# Minibinder variants against a Chloroflexota thymidine kinase

A phenylalanine on a helix of Chloroflexota thymidine kinase lay at the center of this binding site, in a hydrophobic patch bordered by aspartate-rich loops. A 74-residue helical minibinder was varied against it. All structures and binding outcomes here were predicted by computer, and none was measured.

Target sequence: MFYRADPWLHVIAGCMSSGKTDELLRLLRRAEYARRRILLVRPDLDTRTPPEYAESRSRARYPSRIVPTDEPLQIVTLARELDADLIGIDEAEFFSPDIIEAVETLRRSGRHVVVTGLNLDFAGRPFGSMPELMARADDVTMLTAICVICGGTATRTQRLVNGRPAAIDDPLVVIGGMDHAAVETYEARCNAHHEVAPSRPPATPEAPSIPLEL

Starting binder: SRFNYDPRSLRRARRYLLRGVRRYDLGGRYFRKAYYYFRRSRNYRKAYRYFLFAYFFSGNPYARRAYRALWRAQ

Here is the predicted structure of the unmutated complex.
Amino acid sequence: MFYRADPWLHVIAGCMSSGKTDELLRLLRRAEYARRRILLVRPDLDTRTPPEYAESRSRARYPSRIVPTDEPLQIVTLARELDADLIGIDEAEFFSPDIIEAVETLRRSGRHVVVTGLNLDFAGRPFGSMPELMARADDVTMLTAICVICGGTATRTQRLVNGRPAAIDDPLVVIGGMDHAAVETYEARCNAHHEVAPSRPPATPEAPSIPLEL
Amino acid sequence: SRFNYDPRSLRRARRYLLRGVRRYDLGGRYFRKAYYYFRRSRNYRKAYRYFLFAYFFSGNPYARRAYRALWRAQ
Repeated sequence: MFYRADPWLHVIAGCMSSGKTDELLRLLRRAEYARRRILLVRPDLDTRTPPEYAESRSRARYPSRIVPTDEPLQIVTLARELDADLIGIDEAEFFSPDIIEAVETLRRSGRHVVVTGLNLDFAGRPFGSMPELMARADDVTMLTAICVICGGTATRTQRLVNGRPAAIDDPLVVIGGMDHAAVETYEARCNAHHEVAPSRPPATPEAPSIPLEL
Repeated sequence: SRFNYDPRSLRRARRYLLRGVRRYDLGGRYFRKAYYYFRRSRNYRKAYRYFLFAYFFSGNPYARRAYRALWRAQ
């Protein structure tokens, strides 16, 4: 009783490179030291052989379970099976909206939940279920990074294609797929240096375009 | 209810899917998977997953509009 946390939802939000996974792992190790039973969950991002651990940018590691992003209610099942009283959920932006029900079910069952994720997408718009999770949270930690351009405080995730800012509608490379025609990278930027390139105009012969048959 | 999707939001998601097909061809593995799960399988949770992947990893703006419509439908 004295070593169990009260029911709680903590959201750790921020751009890429802001240290969200490091902060999550720090909290989980402290809770493990306090004799809590830990479940750490990561999304299945359709990679070939995902590691059975979370790894932070500082190379810290923690054992994790992979859950399909379309089935986040499996987290509730896992927490019950493992009798976990603290659940970490890394990269929650990738889960379906059912993640909200999963987190609420865990909290209502007397468990402590810590969620990380990108609050904004690369265009600076709210991302997935993160705004809803942040609104429901009992505590929100907003992390920042260092702008790679000026060294100032970064709150944006900059998407680059072949080293240049990407337009919001650029046709692009499948990450981890077989299409490697362009190199896609991400970096932290401040508000002043965050760029979304203008939409590319349609190719001149596209009007009058012929519909593709499906 | 989490078991039923709002028809208005599903029609919106369908509209954005079709615009994405016409403008971008079924480019990229994730957009093709999203198309299959939305149109053929009617598995809207998997459609949401692959629309989100198509947007985040490939930048397809119609994929963003589609998964947001599915988010609201739930």

The binder's third helix surrounded that phenylalanine, target Phe94, with Leu52, Phe53, Phe56 and Phe57, while its fourth helix ran past target Asp121, Arg125 and Ser129. Each trial was built on and compared with the reference, the best design up to that point.

## 1. p.Gly28Ser + p.Ser58His

Binder Gly28, in a loop, grazed target Val174, and Ser58 in helix 3 made a backbone hydrogen bond to target Arg159. With p.Gly28Ser + p.Ser58His, predicted binding improved, and both substitutions entered the reference.

Binder Ser28 had no lasting contact, but His58 rested against target Val173, and binder Phe56 gained packing with target Tyr186. The added packing may explain the gain, though neither substitution was tested alone.

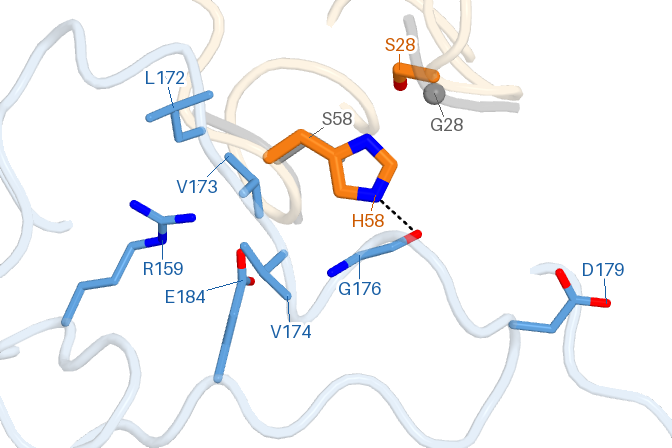
p.Gly28Ser + p.Ser58His, with old side chains in gray, new ones in orange, and target residues including Arg159, Val173 and Val174 in blue. In every panel, a dashed line is a polar contact in that particular model; the discussion ignores those that don't recur across predictions.

## 2. p.Asp25Gly

Binder Asp25 sat in a loop without a persistent target partner. Carrying p.Asp25Gly, the binder was predicted to bind better than the reference, and took its place.

Gly25 had no steady partner either, so contacts did not explain the gain. Glycine may have eased the turn, or losing a negative charge may have suited the acidic site.

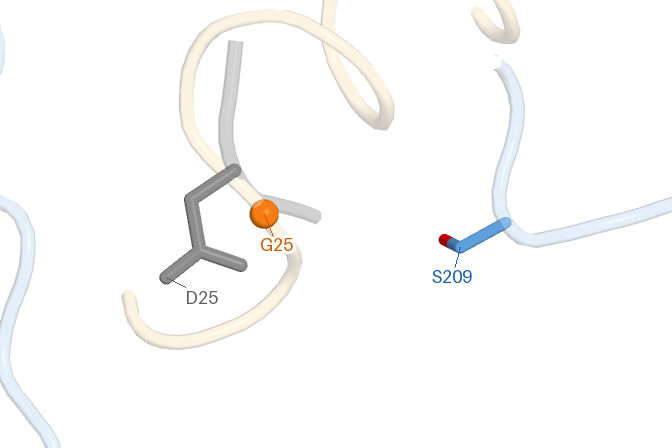
p.Asp25Gly, shown with target Ser209.

## 3. p.Ser28Asn + p.Arg64Leu

Binder Ser28 brushed target Val174. Binder Arg64, in helix 4, formed a salt bridge with target Asp121 and lay against target Arg125 despite their like charges. When p.Ser28Asn + p.Arg64Leu was evaluated for binding, the prediction was unfavorable, and the pair was dropped.

Asn28 made no stable contact, and Leu64 only skimmed target Arg125. The lost salt bridge was a plausible cause, but this trial could not separate the substitutions.

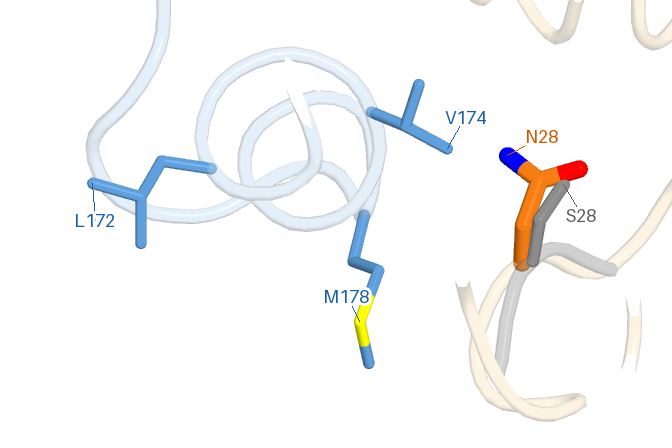
p.Ser28Asn, shown with target Leu172, Val174 and Met178.

## 4. p.Arg15Pro

The binder was altered by p.Arg15Pro at a helix 1 position with no regular target contact. Its modelled grip loosened, and Arg15 stayed.

Pro15 did not engage the target either. Proline lacks the amide hydrogen that a helix uses for hydrogen bonding, so the cost probably arose within the binder's own fold.

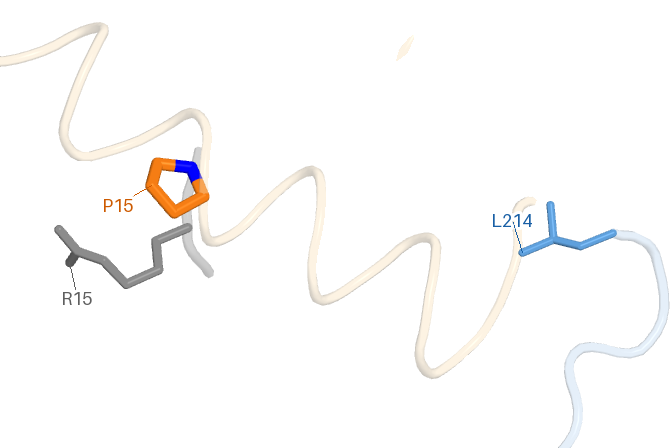
p.Arg15Pro, shown with target Leu214.

## 5. p.Arg23Glu + p.Leu52Lys

Binder Arg23, in helix 1, hydrogen-bonded to the backbone of target Arg200 and touched Pro202. Binder Leu52, in helix 3, nestled against target Phe94 and Phe127. Swapped into the reference, p.Arg23Glu + p.Leu52Lys severely impaired predicted binding and was discarded.

The binder could no longer be placed reliably on the target. Burying a charged lysine against aromatic rings would likely be costly, although the charge reversal at binder position 23 may have contributed.

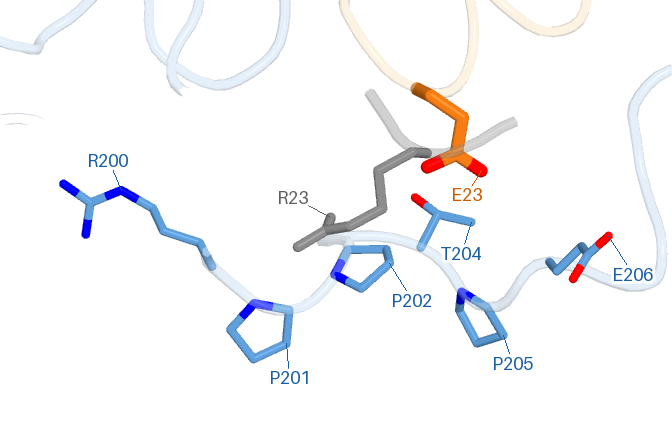
p.Arg23Glu, shown with target Arg200, Pro202 and Glu206.

## 6. p.Tyr35Met + p.Arg64Gln

Binder Tyr35, in helix 2, had no lasting contact in the reference, whereas Arg64 paired with target Asp121 and leaned on Arg125. Under p.Tyr35Met + p.Arg64Gln, computed binding worsened greatly, and the reference stood.

Met35 found no partner, while Gln64 hydrogen-bonded to target Asp121 and Arg125. Binder Phe56 also reached target Phe122, binder Pro61 met target Ile168, and binder Arg68 bonded to the backbone of target Pro126. These contacts may have been a poor exchange for a salt bridge, but an effect of Met35 on the fold could not be excluded.

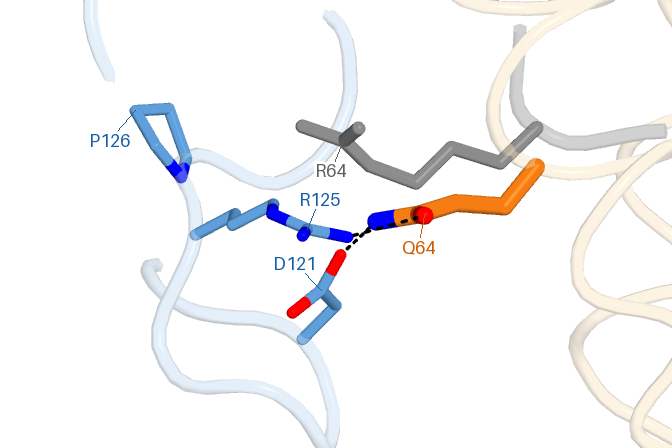
p.Arg64Gln, shown with target Asp121, Arg125 and Pro126.

## 7. p.Arg23Tyr

Binder Arg23 contacted target Pro202 and hydrogen-bonded to the Arg200 backbone. Carrying p.Arg23Tyr, the binder was impaired in predicted binding relative to the reference, which kept its arginine.

Tyr23 lay against target Pro202 and Pro205, and binder Arg22 also met that second proline. The extra packing apparently did not repay the loss of the hydrogen bond or the positive charge.

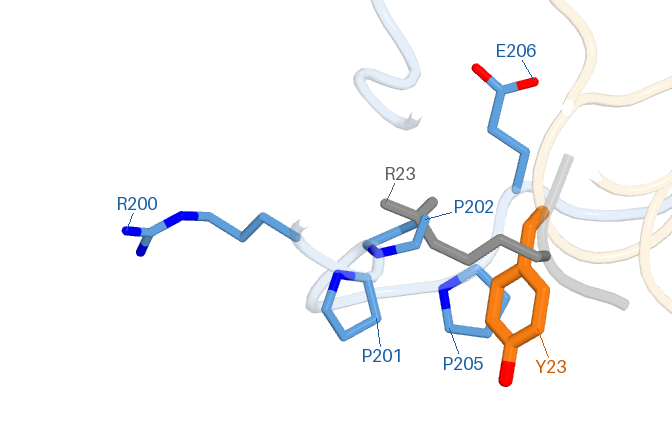
p.Arg23Tyr, shown with target Arg200, Pro202 and Pro205.

## 8. p.Trp71Tyr

Binder Trp71, in helix 4, covered target Pro97, Ile100 and Glu132 and hydrogen-bonded to Ser129. The computed effect of p.Trp71Tyr on binding was about neutral, and the reference was unchanged.

Tyr71 lost target Ile100 but packed against Pro97 and Ser129 and hydrogen-bonded to Glu132. A different aromatic side chain with a polar group seemed able to do much the same job.

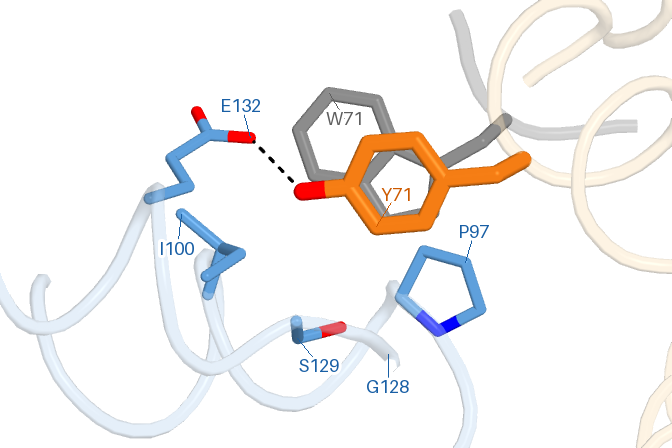
p.Trp71Tyr, shown with target Pro97, Ile100, Ser129 and Glu132.

## 9. p.Tyr48His

The substitution p.Tyr48His altered a helix 3 residue that rested on target Ser96 and Pro97. The binder's predicted hold weakened sharply, so Tyr48 was retained.

His48 scarcely reached either residue. Binder Lys46 lost its packing with target Asp70, while binder Arg49 gained packing and a salt bridge there, and binder Tyr30 bonded to the backbone of target Leu45. The smaller, more polar ring probably covered the proline too poorly for these changes to compensate.

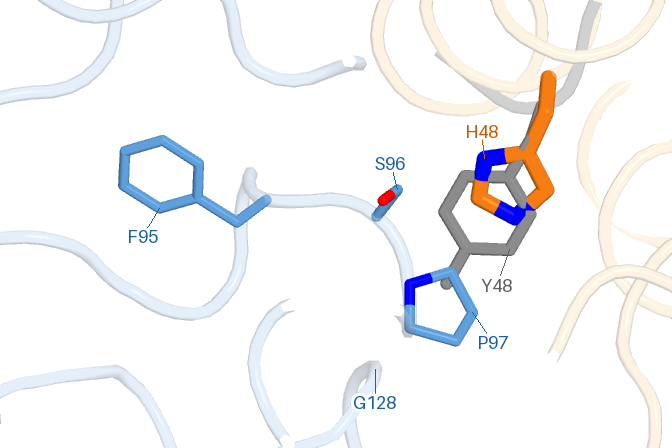
p.Tyr48His, shown with target Phe95, Ser96 and Pro97.

## 10. p.Val21Phe

Binder Val21, in helix 1, had no consistent contact with the target. Introduced into the reference, p.Val21Phe reduced predicted binding and was not kept.

Phe21 reached target Pro211, a new contact that did not explain the decline. The bulkier ring may have crowded the binder's own helices.

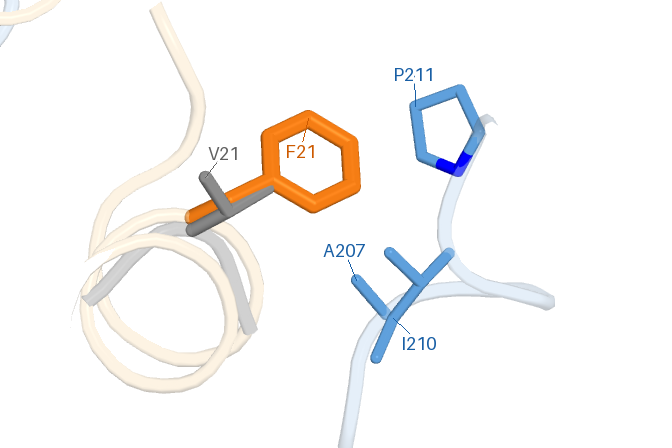
p.Val21Phe, shown with target Ala207, Ile210 and Pro211.

## 11. p.Tyr55Ile

Binder Tyr55, in helix 3, hydrogen-bonded to target Asp121 and packed against both it and Phe122. With p.Tyr55Ile, modelled binding fell steeply, and the tyrosine stayed.

No dependable bound arrangement emerged, leaving no new contacts to read. Isoleucine has neither the hydroxyl nor the long, flat ring, and either loss could have mattered.

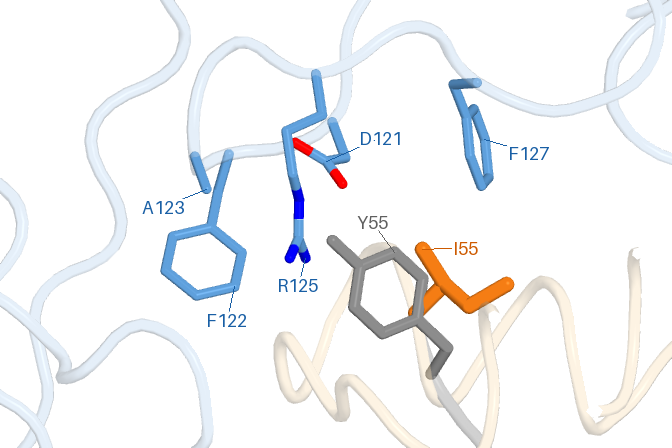
p.Tyr55Ile, shown with target Asp121, Phe122 and Phe127.

## 12. p.Arg64Pro

Binder Arg64 linked helix 4 to target Asp121 by a salt bridge and lay beside target Arg125. Bearing p.Arg64Pro, the binder was expected to bind far less well than the reference and was set aside.

Its position on the target became uncertain. Proline removed the charge and probably distorted the helix as well.

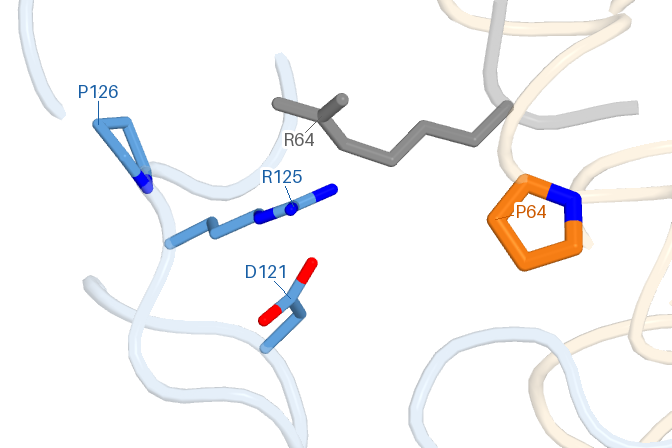
p.Arg64Pro, shown with target Asp121, Arg125 and Pro126.

## 13. p.Arg64Trp

The substitution p.Arg64Trp replaced the same binder arginine, the partner of target Asp121 and Arg125. The call on predicted binding was strongly unfavorable, and the reference stood.

Trp64 settled against target Gly128 and the binder shifted. Binder Tyr24 moved its packing from target Pro171 to Ile168 and Asp169, while binder Arg23 and Pro61 lost theirs with target Pro202 and Asp169, respectively. Bulk apparently could not stand in for the charge pair.

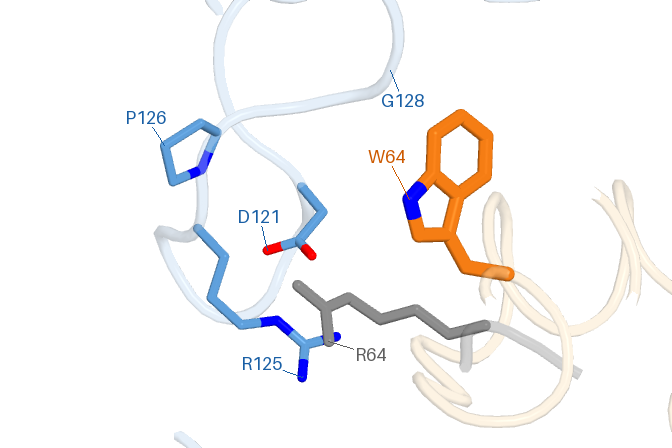
p.Arg64Trp, shown with target Asp121, Arg125 and Gly128.

## 14. p.Arg64Leu

The binder was altered by p.Arg64Leu alone, at the position facing target Asp121 and Arg125. Its computed grip slackened greatly, and Arg64 remained.

Leu64 made only glancing contact with target Arg125 and offered Asp121 nothing, which pointed to the salt bridge as the main loss. The decline had been milder alongside p.Ser28Asn in trial 3, a difference the contacts did not explain.

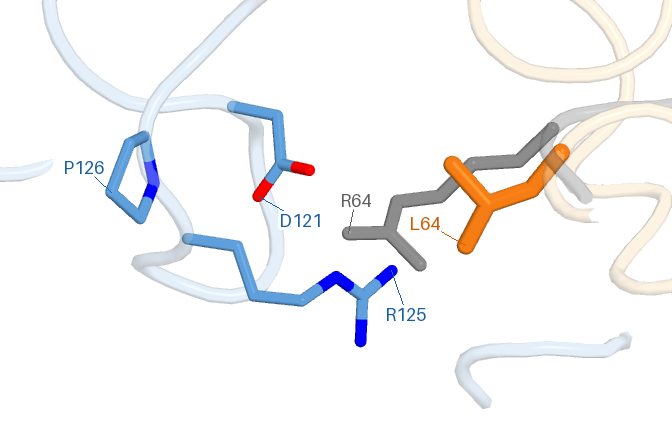
p.Arg64Leu, shown with target Asp121, Arg125 and Pro126.

## 15. p.Tyr55Gln

Binder Tyr55 lay against target Phe122 and Asp121, hydrogen-bonding to the latter. Placed in the reference, p.Tyr55Gln heavily impaired predicted binding and was dropped.

The complex could not be modelled with confidence. Glutamine can donate hydrogen bonds and isoleucine is hydrophobic, yet neither sufficed, suggesting that the position needed tyrosine's ring, perhaps together with its hydroxyl.

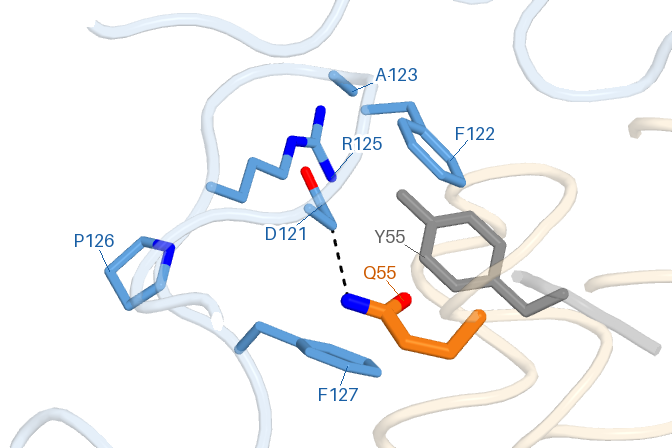
p.Tyr55Gln, shown with target Asp121, Phe122 and Arg125.

## 16. p.Phe56Tyr

Binder Phe56, in helix 3, sat among target Phe94, Leu118, Phe127 and Tyr186, with a backbone hydrogen bond to that tyrosine. The predicted consequence of p.Phe56Tyr was much weaker binding, so the phenylalanine stayed.

No trustworthy placement was found. The added hydroxyl probably lacked room or a polar partner in this largely hydrophobic pocket.

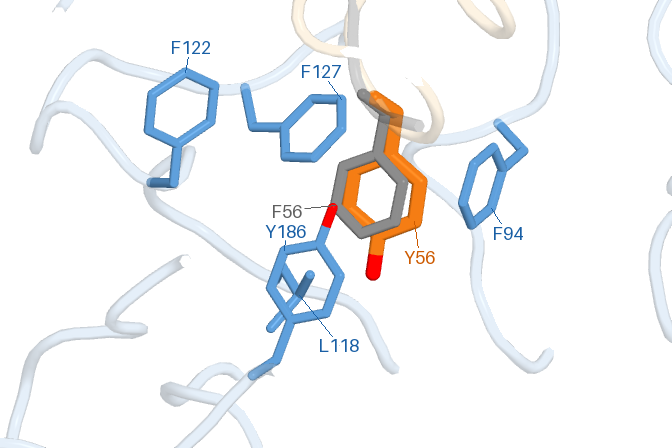
p.Phe56Tyr, shown with target Phe94, Leu118, Phe127 and Tyr186.

## 17. p.Phe56Met

Binder Phe56 occupied the pocket lined by target Phe94, Leu118, Phe127 and Tyr186. Carrying p.Phe56Met, the binder fell far below the reference in computed binding and was not retained.

The bound geometry was again unresolved. Methionine is hydrophobic but flexible and has no ring, so the pocket seemed to select for shape as well as nonpolar character.

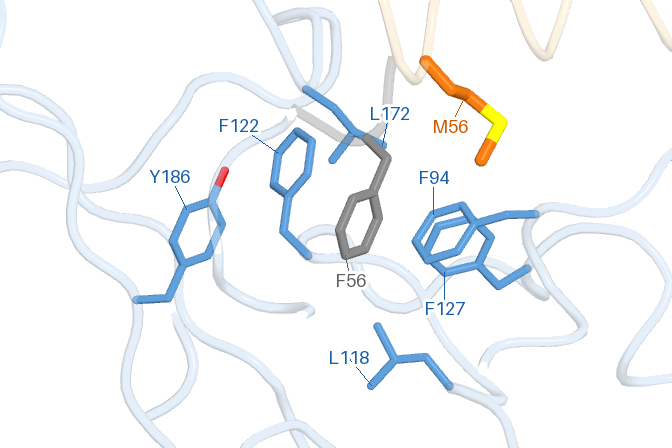
p.Phe56Met, shown with target Phe94, Leu118, Phe127 and Tyr186.

## 18. p.Leu18Arg

Binder Leu18, in helix 1, had no settled target contact. When p.Leu18Arg was evaluated for binding, the prediction was favorable, and the variant became the reference.

Arg18 also lacked a steady partner, but binder Tyr67 gained a hydrogen bond to the backbone of target Gly128. The benefit was presumably indirect, perhaps through a small adjustment of the helices or added positive charge toward an acidic site.

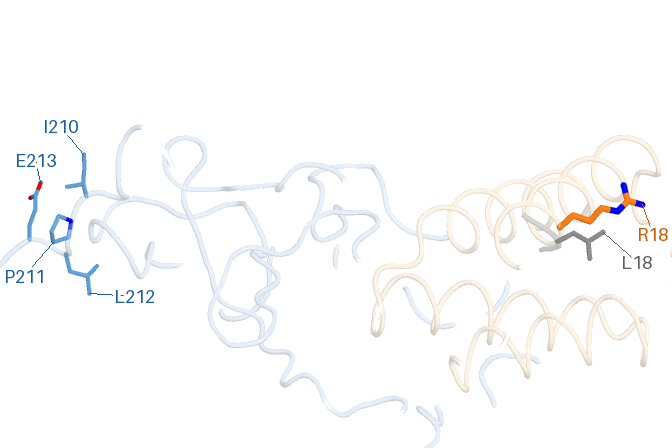
p.Leu18Arg, shown with target Ile210, Pro211, Leu212 and Glu213.

## The best design

The best design came from trial 18 and carried p.Leu18Arg + p.Asp25Gly + p.Gly28Ser + p.Ser58His. Its predicted binding was far better than that of the starting binder, and its interface was modelled with confidence.

Final binder: SRFNYDPRSLRRARRYLRRGVRRYGLGSRYFRKAYYYFRRSRNYRKAYRYFLFAYFFHGNPYARRAYRALWRAQ

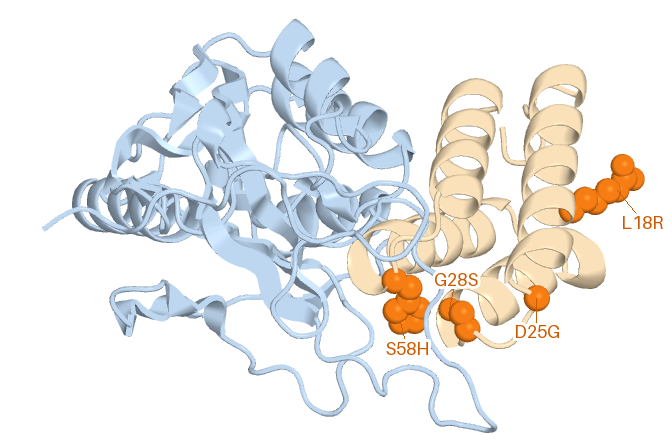
The whole final complex, with the target in pale blue, the binder in pale orange and side chains that differ from the start as orange spheres.

## What the predictions favored

The predictions favored a hydrophobic face on binder helix 3, with Leu52, Phe53 and Phe56 gathered around target Phe94. Position 56 preferred phenylalanine to both tyrosine and methionine. Binder tyrosines flanked this core, Tyr48 over target Ser96 and Pro97, and Tyr55 against target Asp121 and Phe122.

On binder helix 4, arginine at position 64 outperformed every replacement, most likely through its salt bridge with target Asp121. Binder position 71 accepted either tryptophan or tyrosine. At the rim, binder Lys33, Arg45 and Lys46 paired with target Asp46, Asp98 and Asp70, respectively, although these positions, like Phe53, were never varied.

The predicted gains came from outside the core: arginine at binder position 18, glycine at 25, and serine at 28 together with histidine at 58. The predictions disfavored prolines in the helices, nonaromatic replacements at binder positions 55 and 56, histidine at 48, and the combination of glutamate at 23 with lysine at 52. Aromatic residues at binder positions 21 and 23 added contacts with the target's proline-rich tail yet lowered predicted binding, so extra contact alone was a poor guide.